Scientist: The target is bile acid 7-alpha dehydratase from Actinomycetota: MTKTDTGSSSATGGRDLAAELDHLHALEELRCLKHRYLRCVDTKQWDEFEACFVPEATGDYNGLVFGDRASLVDYMRTHMGEELISLHQAHHPEISIDGDRATGRWYLQDKVIVQAYQFMLEGAAIYEDRYVRTPDGWRIEHTGYQRTYEATYHLGDLPRFKLSGPGEHTHV

The starting antibody Fv, with its heavy (HC) and light (LC) chains each numbered sequentially, is: VH: QVQLVQSGAEVKKPGASVKVSCKAFGYTFTNDVIHWVRQAPGQGLEWVGWIIPDTGSTNYAQKFQGRVTMTRDTSISTAYMELSRLRSDDTAVYYCARSSIFNVPLDIWGQGTMVTVSS VL: DIQMTQSPSSVSASVGDRVTIACRASESVRTSVNWYQQRPGKAPQLLIYASKNRASGVPSRFSGSGSGTDFTLTINSLQPEDFATYYCQQTVKPPGTFGGGTKLEIK

Co-folded model of the target and the binder:
């Protein structure tokens, strides 16, 4: 296979290095976008969370549907209280990029703890996301998941359970 | 419209039991936590306990442990609080109130049920 | 149990005044303090949650602040309908304890 490097406009043998680099950068930007989305939920940074989306973004979380960014963000802000502790981890993405649009399928593992109600939930889901490239970078156009399982626990039934909240842990 | 409606006033003698009901309207009862809070005449609010209707899990204030039982019937969206071995100092208005399981402020309150315990 | 101490127990003020009500927790409750308003003969209503956030429909003259152990509720430009009793509550862990209340009387 013969390769000719004549800058950004030419390809010989089926390669365009500028396009391939843009594709790799888009993949990395989309991974960072998704990870930021999840961190913002877990740390309740709702302004930064909102910035992950275009204004017309939609959501479908296991049948809970949102028609725009404002309703989605307002719901999360008001229904994820200050006492709620969560961890959302998404891995193993299957990302497809077509120009300024992309899709992502992510495996979610999550945990939610509300100590006031002695409540813990853990579960898994598959995200089906759509993304759009804007002048300011990639943004979520649609997000949502369907759960594969959800398990709940009463913390009082866990022998010797001890929970340390943010800033209260005694281990490193 | 989302609201909680409680059973009517009760007059009881010392040593008896009382069961107060709290019926939920306008939402799915099993998604929340139902609290019971009482207020003696001229006094402040005193938390009695909560029940999670979905699981039946309960938590009671230690003062009431052994005398209070909270139950629910999800088929009619109703929570119950039963207080036994009543004393005159149990005379109070008993409120039910709800929160989300994921967001703990009590955003909907029932109208209250006066329970009078007189010797 | 976490104790919540409110002060003052009562206060008299005029329409238009600024009123501040304090609540102190016996141990850190982070920002997990709610405020309730109870008008005479009525059930309590949620006013402020998570220390500083107004509940739906609550006028902007109500504000809350604080973290850790010391919390305040402030009413700017007191109105006739604000005469009520105010309660704080911690919700960091059970039991979700209430303060003793502050009765606001308008003169």
């Amino acid at each position: 296979m013969t390769k000719t490097d004549t800058g950004s406009s030419s390809a010989t043998g089926g390669r365009d290095l500028a396009a391939e680099l843009d594709h790799l950068h888009a993949l990395e930007e989309l991974r960072c976008l998704k990870h930021r989305y999840l961190r913002c939920v877990d740390t309740k940074q709702w302004d930064e969370f909102e910035a992950c989306f275009v204004p017309e973004a939609t959501g479908d979380y296991n049948g809970l549907v949102f028609g725009d960014r404002a309703s989605l963000v307002d719901y999360m802000r008001t229904h994820m209280g200050e006492e709620l502790i969560s961890l959302h981890q998404a891995h193993h993405p299957e990302i497809s990029i077509d120009g300024d649009r992309a899709t992502g399928r992510w495996y979610l593992q999550d945990k939610v703890i509300v100590q006031a109600y002695q409540f813990m939930l853990e579960g898994a889901a598959i995200y089906e996301d759509r993304y759009v490239r804007t002048p300011d970078g990639w943004r979520i156009e649609h997000t949502g998941y369907q759960r594969t399982y959800e398990a709940t626990y009463h913390l009082g039934d866990l022998p010797r359970f001890k929970l340390s909240g943010p800033g209260e842990h005694t281990h490193v | 419209q989302v609201q909680l409606v409680q059973s009517g006033a009760e007059v009881k003698k010392p040593g008896a039991s009382v069961k107060v009901s709290c019926k939920a309207f306008g939402y799915t009862f099993t998604n929340d936590v139902i609290h019971w809070v009482r207020q003696a005449p001229g006094q402040g609010l005193e938390w009695v306990g909560w029940i999670i209707p979905d699981t039946g899990s309960t938590n009671y204030a230690q003062k009431f442990q052994g005398r209070v039982t909270m139950t629910r019937d999800t088929s009619i969206s109703t929570a119950y609080m039963e207080l036994s071995r009543l004393r005159s100092d149990d005379t109070a208005v008993y409120y039910c109130a709800r929160s989300s399981i994921f967001n703990v402020p009590l955003d909907i309150w029932g109208q209250g049920t006066m329970v009078t315990v007189s010797s | 149990d976490i104790q919540m101490t409110q002060s003052p127990s009562s206060v008299s003020a005029s329409v238009g005044d600024r009123v501040t009500i304090a609540c102190r927790a016996s141990e850190s409750v982070r920002t997990s303090v709610n405020w309730y308003q109870q008008r005479p003969g009525k059930a309590p209503q949620l006013l402020i949650y998570a220390s500083k956030n107004r509940a739906s429909g609550v006028p902007s003259r109500f504000s809350g602040s604080g973290s850790g152990t010391d919390f305040t509720l402030t009413i700017n430009s007191l109105q006739p309908e604000d005469f009520a009793t105010y309660y704080c509550q911690q919700t960091v862990k059970p039991p979700g304890t209430f303060g003793g209340g502050t009765k606001l009387e308008i003169k």

Colleague: All structures and binding outcomes here are computational estimates, and none has been measured.

Scientist: What does HC W50Y/I101W with LC R30N do?

Colleague: Predicted binding is greatly reduced. Originally, HC Trp50 and HC Ile101 rest against target Tyr117, the isoleucine also meets target Phe119, and LC Arg30 forms a salt bridge with target Glu168. The variant cannot be placed reliably, so crowding by the new tryptophan is only one possible cause.

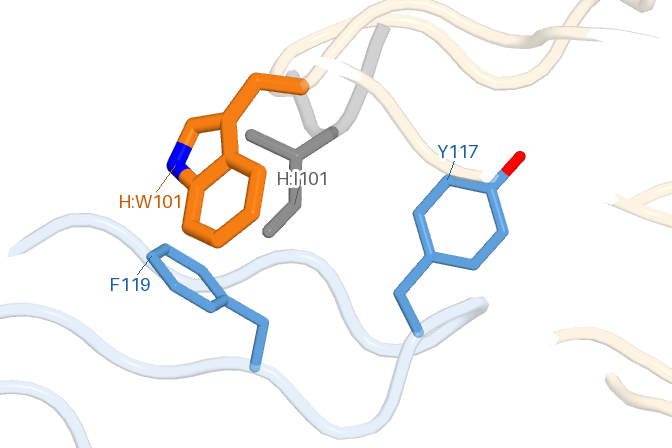
HC I101W is overlaid on the earlier pose near target Tyr117 and Phe119, with the old side chain gray, the new one orange and target residues blue. Throughout, dashed lines are the polar contacts of just the one model drawn; the text follows the consensus of the predictions, so the two can differ.

Scientist: And HC S57I/I101R?

Colleague: That pair is computed to be strongly unfavorable. HC Ser57 only grazes target His154, whereas HC Ile101 in CDR-H3 lies against two target aromatic rings. A charged arginine may suit that patch poorly, though there is no dependable pose to confirm it.

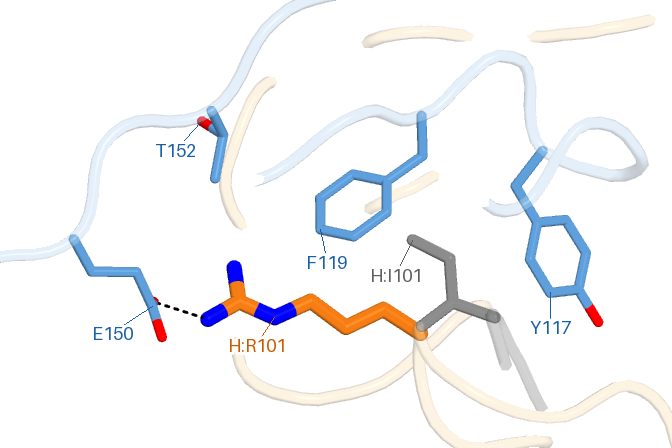
HC I101R is shown with target Tyr117, Phe119, Glu150 and Thr152.

Scientist: How does HC N59P/F102V with LC R30G fare?

Colleague: Predicted binding is sharply reduced. In the starting design, HC Asn59 hydrogen-bonds to target Gln118, and HC Phe102 nestles against target Leu84, Val112 and Phe119. Proline lacks the amide, valine has less reach, and glycine removes a charge. Any of these could matter, and the new contacts are uncertain.

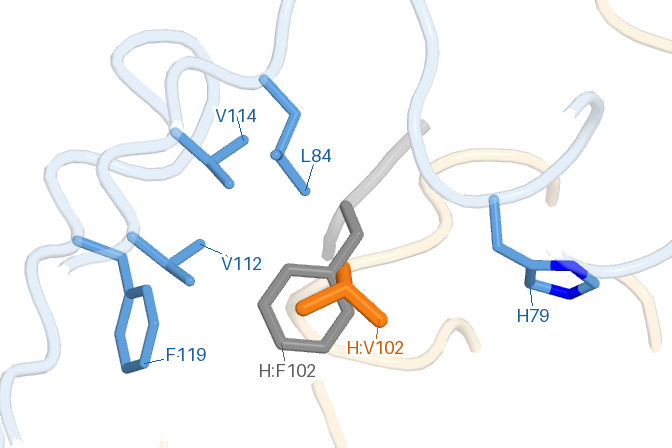
HC F102V appears among target Leu84, Val112, Val114 and Phe119.

Scientist: What about HC W50V/F102V?

Colleague: It is computed to be highly unfavorable, with no trustworthy pose. Two large aromatics, one against target Tyr117 and one against the target's Leu84 patch, shrink to valine. Lost hydrophobic packing is a reasonable inference, but neither replacement is isolated.

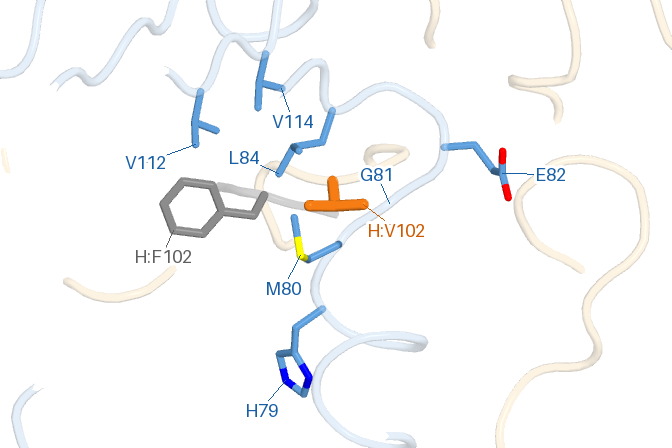
HC F102V is superimposed on the earlier pose near target Gly81, Leu84 and Val112.

Scientist: What happens with HC S99A alone?

Colleague: Predicted binding is essentially unchanged, so the starting design remains the incumbent. Removing this CDR-H3 hydroxyl costs a hydrogen bond to target Tyr117, and some packing elsewhere disappears. Meanwhile LC Arg30 gains a salt bridge to target Glu83 and LC Val92 meets the same residue, which may compensate.

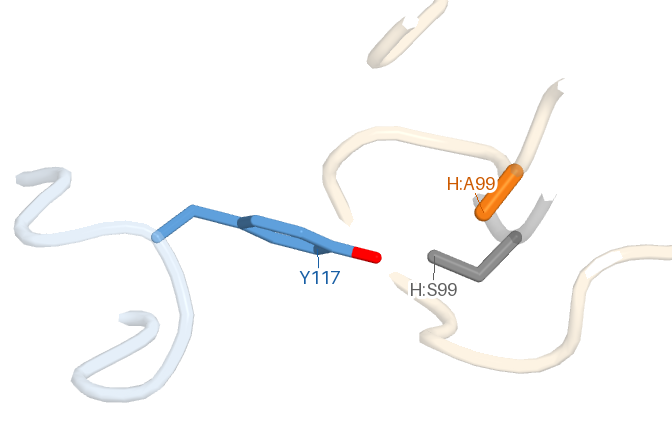
HC S99A is shown beside target Tyr117.

Scientist: And HC V104T, further along that loop?

Colleague: Predicted binding is improved, making this the incumbent. Valine touches target Glu83 and Tyr117 and bonds to the latter through its backbone; threonine keeps only the packing against that tyrosine. LC Thr91 loses its hydrogen bond to target Glu83, but LC Arg30 pairs with that glutamate and LC Thr31 bonds to target Glu82. A polar side chain of valine's shape may sit better beside this acidic loop.

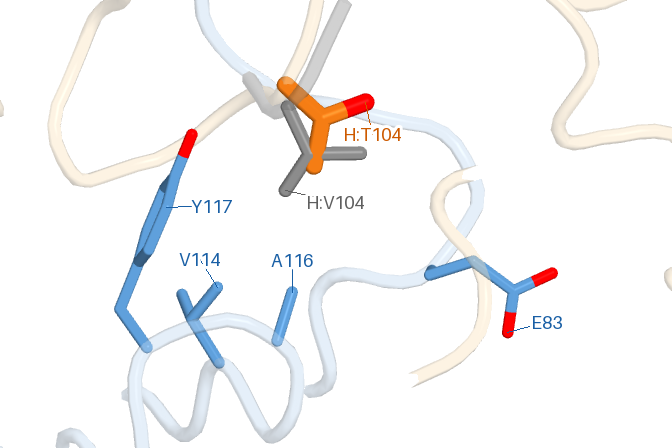
HC V104T appears with target Glu83, Val114, Ala116 and Tyr117.

Scientist: On that background, what comes of HC T55H/I101W with LC R30Q?

Colleague: The combination is computed to be very unfavorable and yields no reliable placement. HC Thr55 scarcely reaches target Thr152, while glutamine cannot keep LC Arg30's salt bridge to target Glu83. Each variant enlarging HC Ile101 has fared badly, suggesting limited room, although other replacements always accompany it.

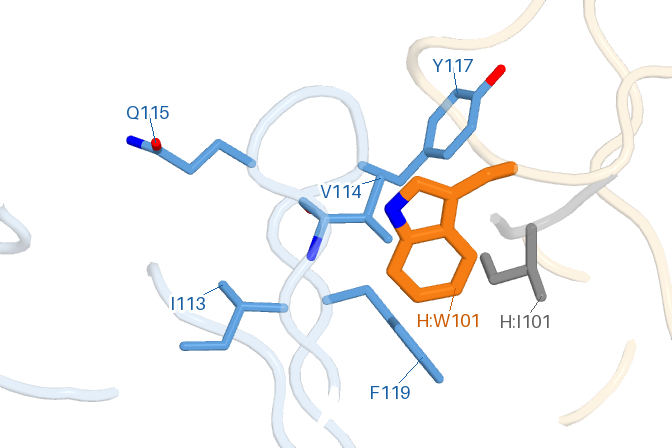
HC I101W is laid onto the earlier pose near target Val114, Tyr117 and Phe119.

Scientist: What about HC T104S with LC A50Y?

Colleague: Predicted binding is greatly reduced. HC Ser104 trades packing against target Tyr117 for a hydrogen bond to target Glu83. In CDR-L2, where alanine meets only target Glu82, LC Tyr50 spreads across target Gly81 to Glu83 and also bonds to the last. LC Arg30 loses its salt bridge, so the new bonds may not repay what they displace.

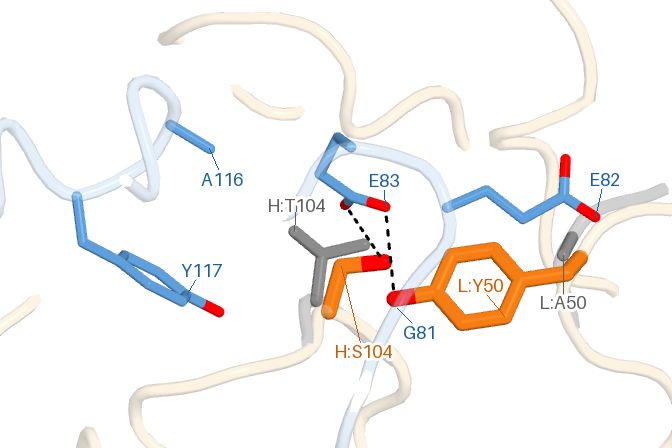
LC A50Y and HC T104S are shown with target Gly81, Glu82, Glu83 and Tyr117.

Scientist: How does HC N103R with LC S32I turn out?

Colleague: It is computed to be favorable and becomes the incumbent. HC Arg103 keeps asparagine's hydrogen bond to the target Thr78 backbone, packs more widely, and forms a salt bridge with target Glu83. In CDR-L1, LC Ile32 exchanges serine's bond to that glutamate for packing against it and target Glu82. HC Thr104 now bonds to target Glu83, although LC Arg30's bridge and HC Phe102's backbone bond to target Gly81 disappear. Broader coverage may explain the gain, which belongs to the pair.

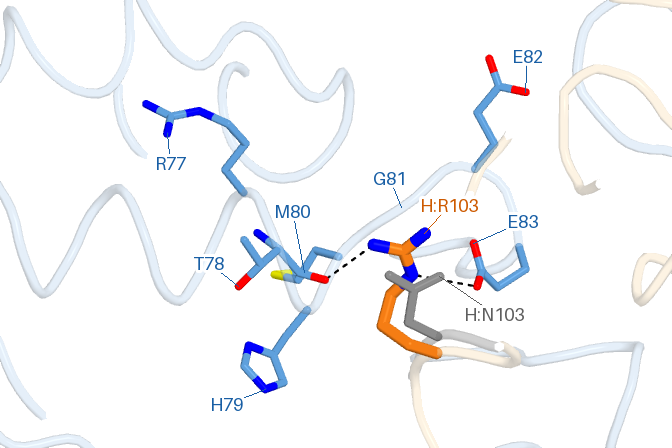
HC N103R appears alongside target Thr78, His79, Met80, Gly81 and Glu83.

Scientist: And HC S100H with LC V33L/K93T?

Colleague: Predicted binding is improved, and all three replacements carry forward. HC Ser100 only brushes target Tyr117, whereas histidine lies against target His79 in a helix. LC position 33 has no persistent contact either way, and LC Thr93 gives up lysine's contact with target Gln115. HC Arg103 gains a backbone bond to target Tyr117 but loses its salt bridge. The added ring packing plausibly helps, though it is not isolated.

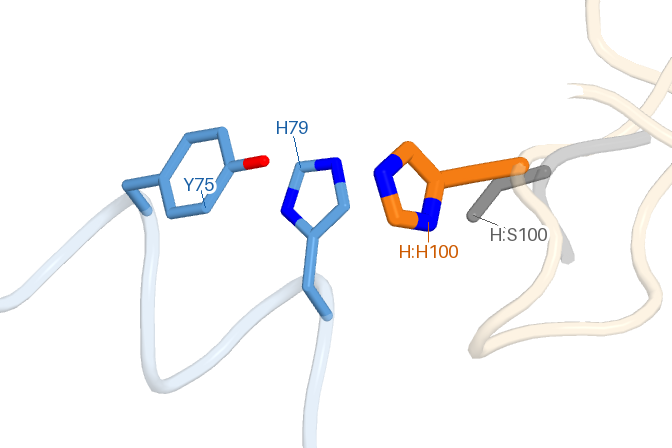
HC S100H is shown with target Tyr75 and His79.

Scientist: What follows from HC T58A/S99A with LC K52S?

Colleague: Predicted binding is sharply reduced. Neither HC position 58 nor LC position 52 steadily touches the target, before or after. Yet the pose shifts, and hydrogen bonds vanish from HC position 99 to target Tyr117, HC Asn59 to target Gln118, and HC Arg103 to target Thr78. HC S99A is neutral on the starting background, so blaming it alone is unjustified.

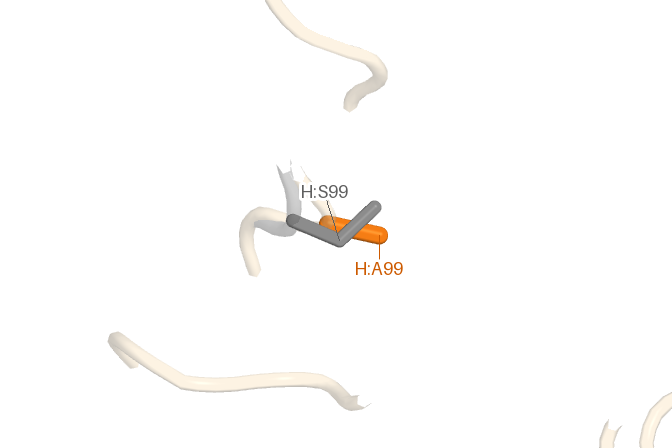
HC S99A is shown with the old binder laid onto the new pose and no target residue close enough to draw.

Scientist: What does LC K52S do by itself?

Colleague: It is computed to be strongly unfavorable, leaving the pose uncertain. LC Lys52 in CDR-L2 has no lasting target contact, so the contacts do not explain this. Longer-range attraction to the acidic loop is only a conjecture.

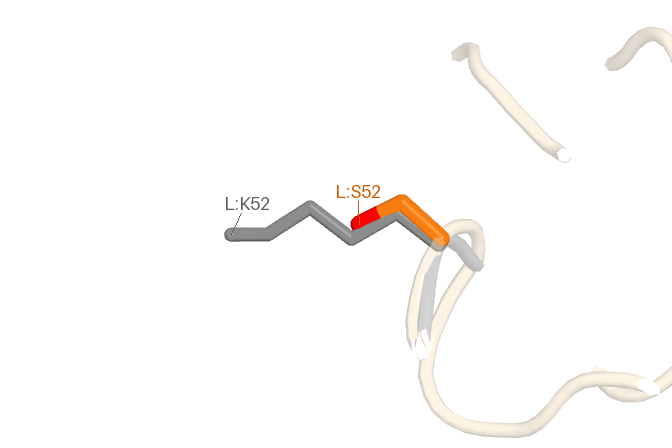
LC K52S is overlaid on the earlier pose, with no target residue near enough to draw.

Scientist: And HC T55S?

Colleague: Predicted binding is about the same, and the incumbent stays. Removing a methyl group in CDR-H2 loses a glancing contact with target Thr152, which apparently contributes little.

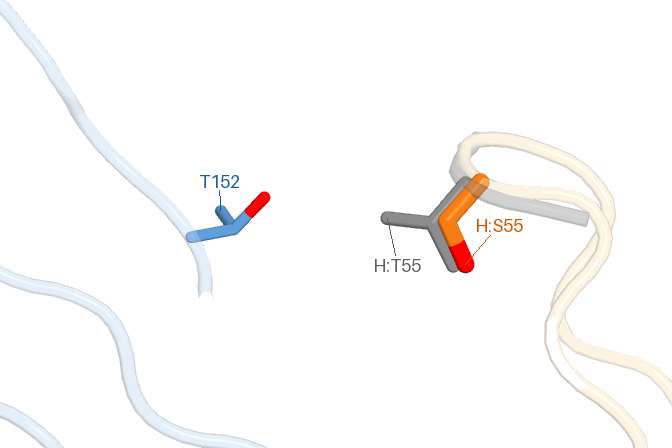
HC T55S appears beside target Thr152.

Scientist: How about HC S99F/T104L with LC T31R?

Colleague: Predicted binding is greatly reduced. The incumbent's hydroxyl-bearing residues all make hydrogen bonds: HC Ser99 to target Tyr117, HC Thr104 to target Glu83, and LC Thr31 to target Glu82. Bulkier replacements may break these and crowd the interface, but no credible pose shows how.

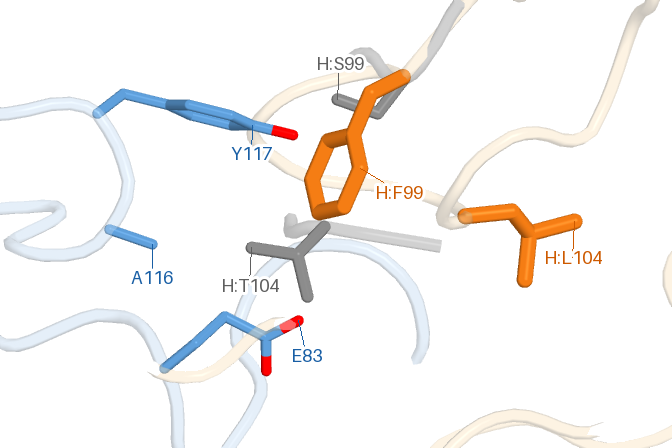
HC S99F/T104L is superimposed on the earlier pose near target Glu83, Ala116 and Tyr117.

Scientist: What is the result of HC W50Y/N59L?

Colleague: Predicted binding is effectively unchanged, so the incumbent is kept. HC Tyr50 preserves tryptophan's packing against target Tyr117 and adds hydrogen bonds to the backbone of target Ala116 and Tyr117. HC Leu59 loses asparagine's bond to target Gln118. These CDR-H2 changes may cancel, or both may be minor.

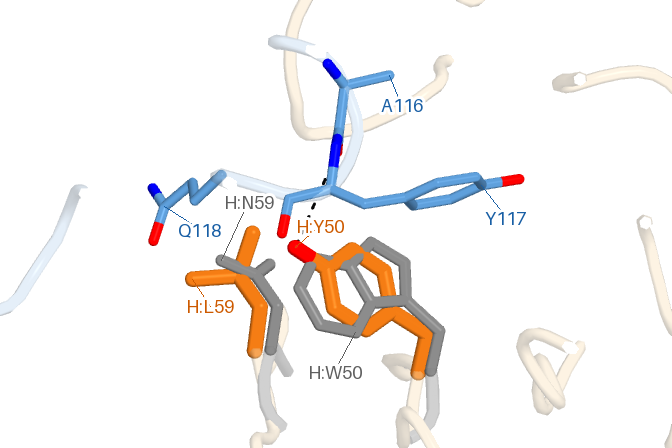
HC W50Y/N59L is shown with target Ala116, Tyr117 and Gln118.

Scientist: Which design comes out best overall?

Colleague: The one carrying HC S100H/N103R/V104T and LC S32I/V33L/K93T. Its interface is confidently modelled, and predicted binding is greatly improved over the start. Its sequence is: VH: QVQLVQSGAEVKKPGASVKVSCKAFGYTFTNDVIHWVRQAPGQGLEWVGWIIPDTGSTNYAQKFQGRVTMTRDTSISTAYMELSRLRSDDTAVYYCARSHIFRTPLDIWGQGTMVTVSS VL: DIQMTQSPSSVSASVGDRVTIACRASESVRTILNWYQQRPGKAPQLLIYASKNRASGVPSRFSGSGSGTDFTLTINSLQPEDFATYYCQQTVTPPGTFGGGTKLEIK

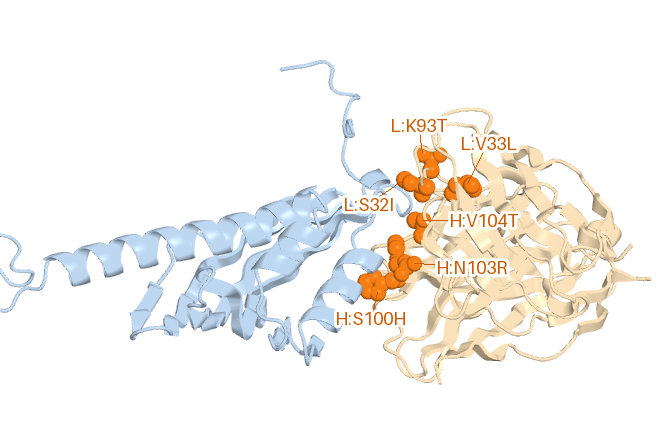
The whole final complex shows the target in pale blue and the binder in pale orange, with side chains that differ from the start as orange spheres.

Scientist: So what does this target want from a binder?

Colleague: The predictions favor enclosing target Tyr117 with HC Val33, HC Ile101 and an aromatic at HC position 50, while HC His35 and HC Ser99 supply hydrogen bonds. They favor a large hydrophobe, HC Phe102, against target Leu84 and Val112, and polar side chains with reach, HC His100 and HC Arg103, along the helix bearing target Thr78 and His79.

At target Glu82 and Glu83, the preferred design combines hydroxyls from LC Thr31 and HC Thr104, positive charge from LC Arg30, and packing from LC Ile32.

The clearest predicted liability is LC K52S, despite that position's lack of steady contact. Combined replacements also caution against enlarging HC Ile101, shrinking the aromatics to valine, putting tyrosine at LC position 50, or exchanging small hydrogen-bonding residues for bulky ones.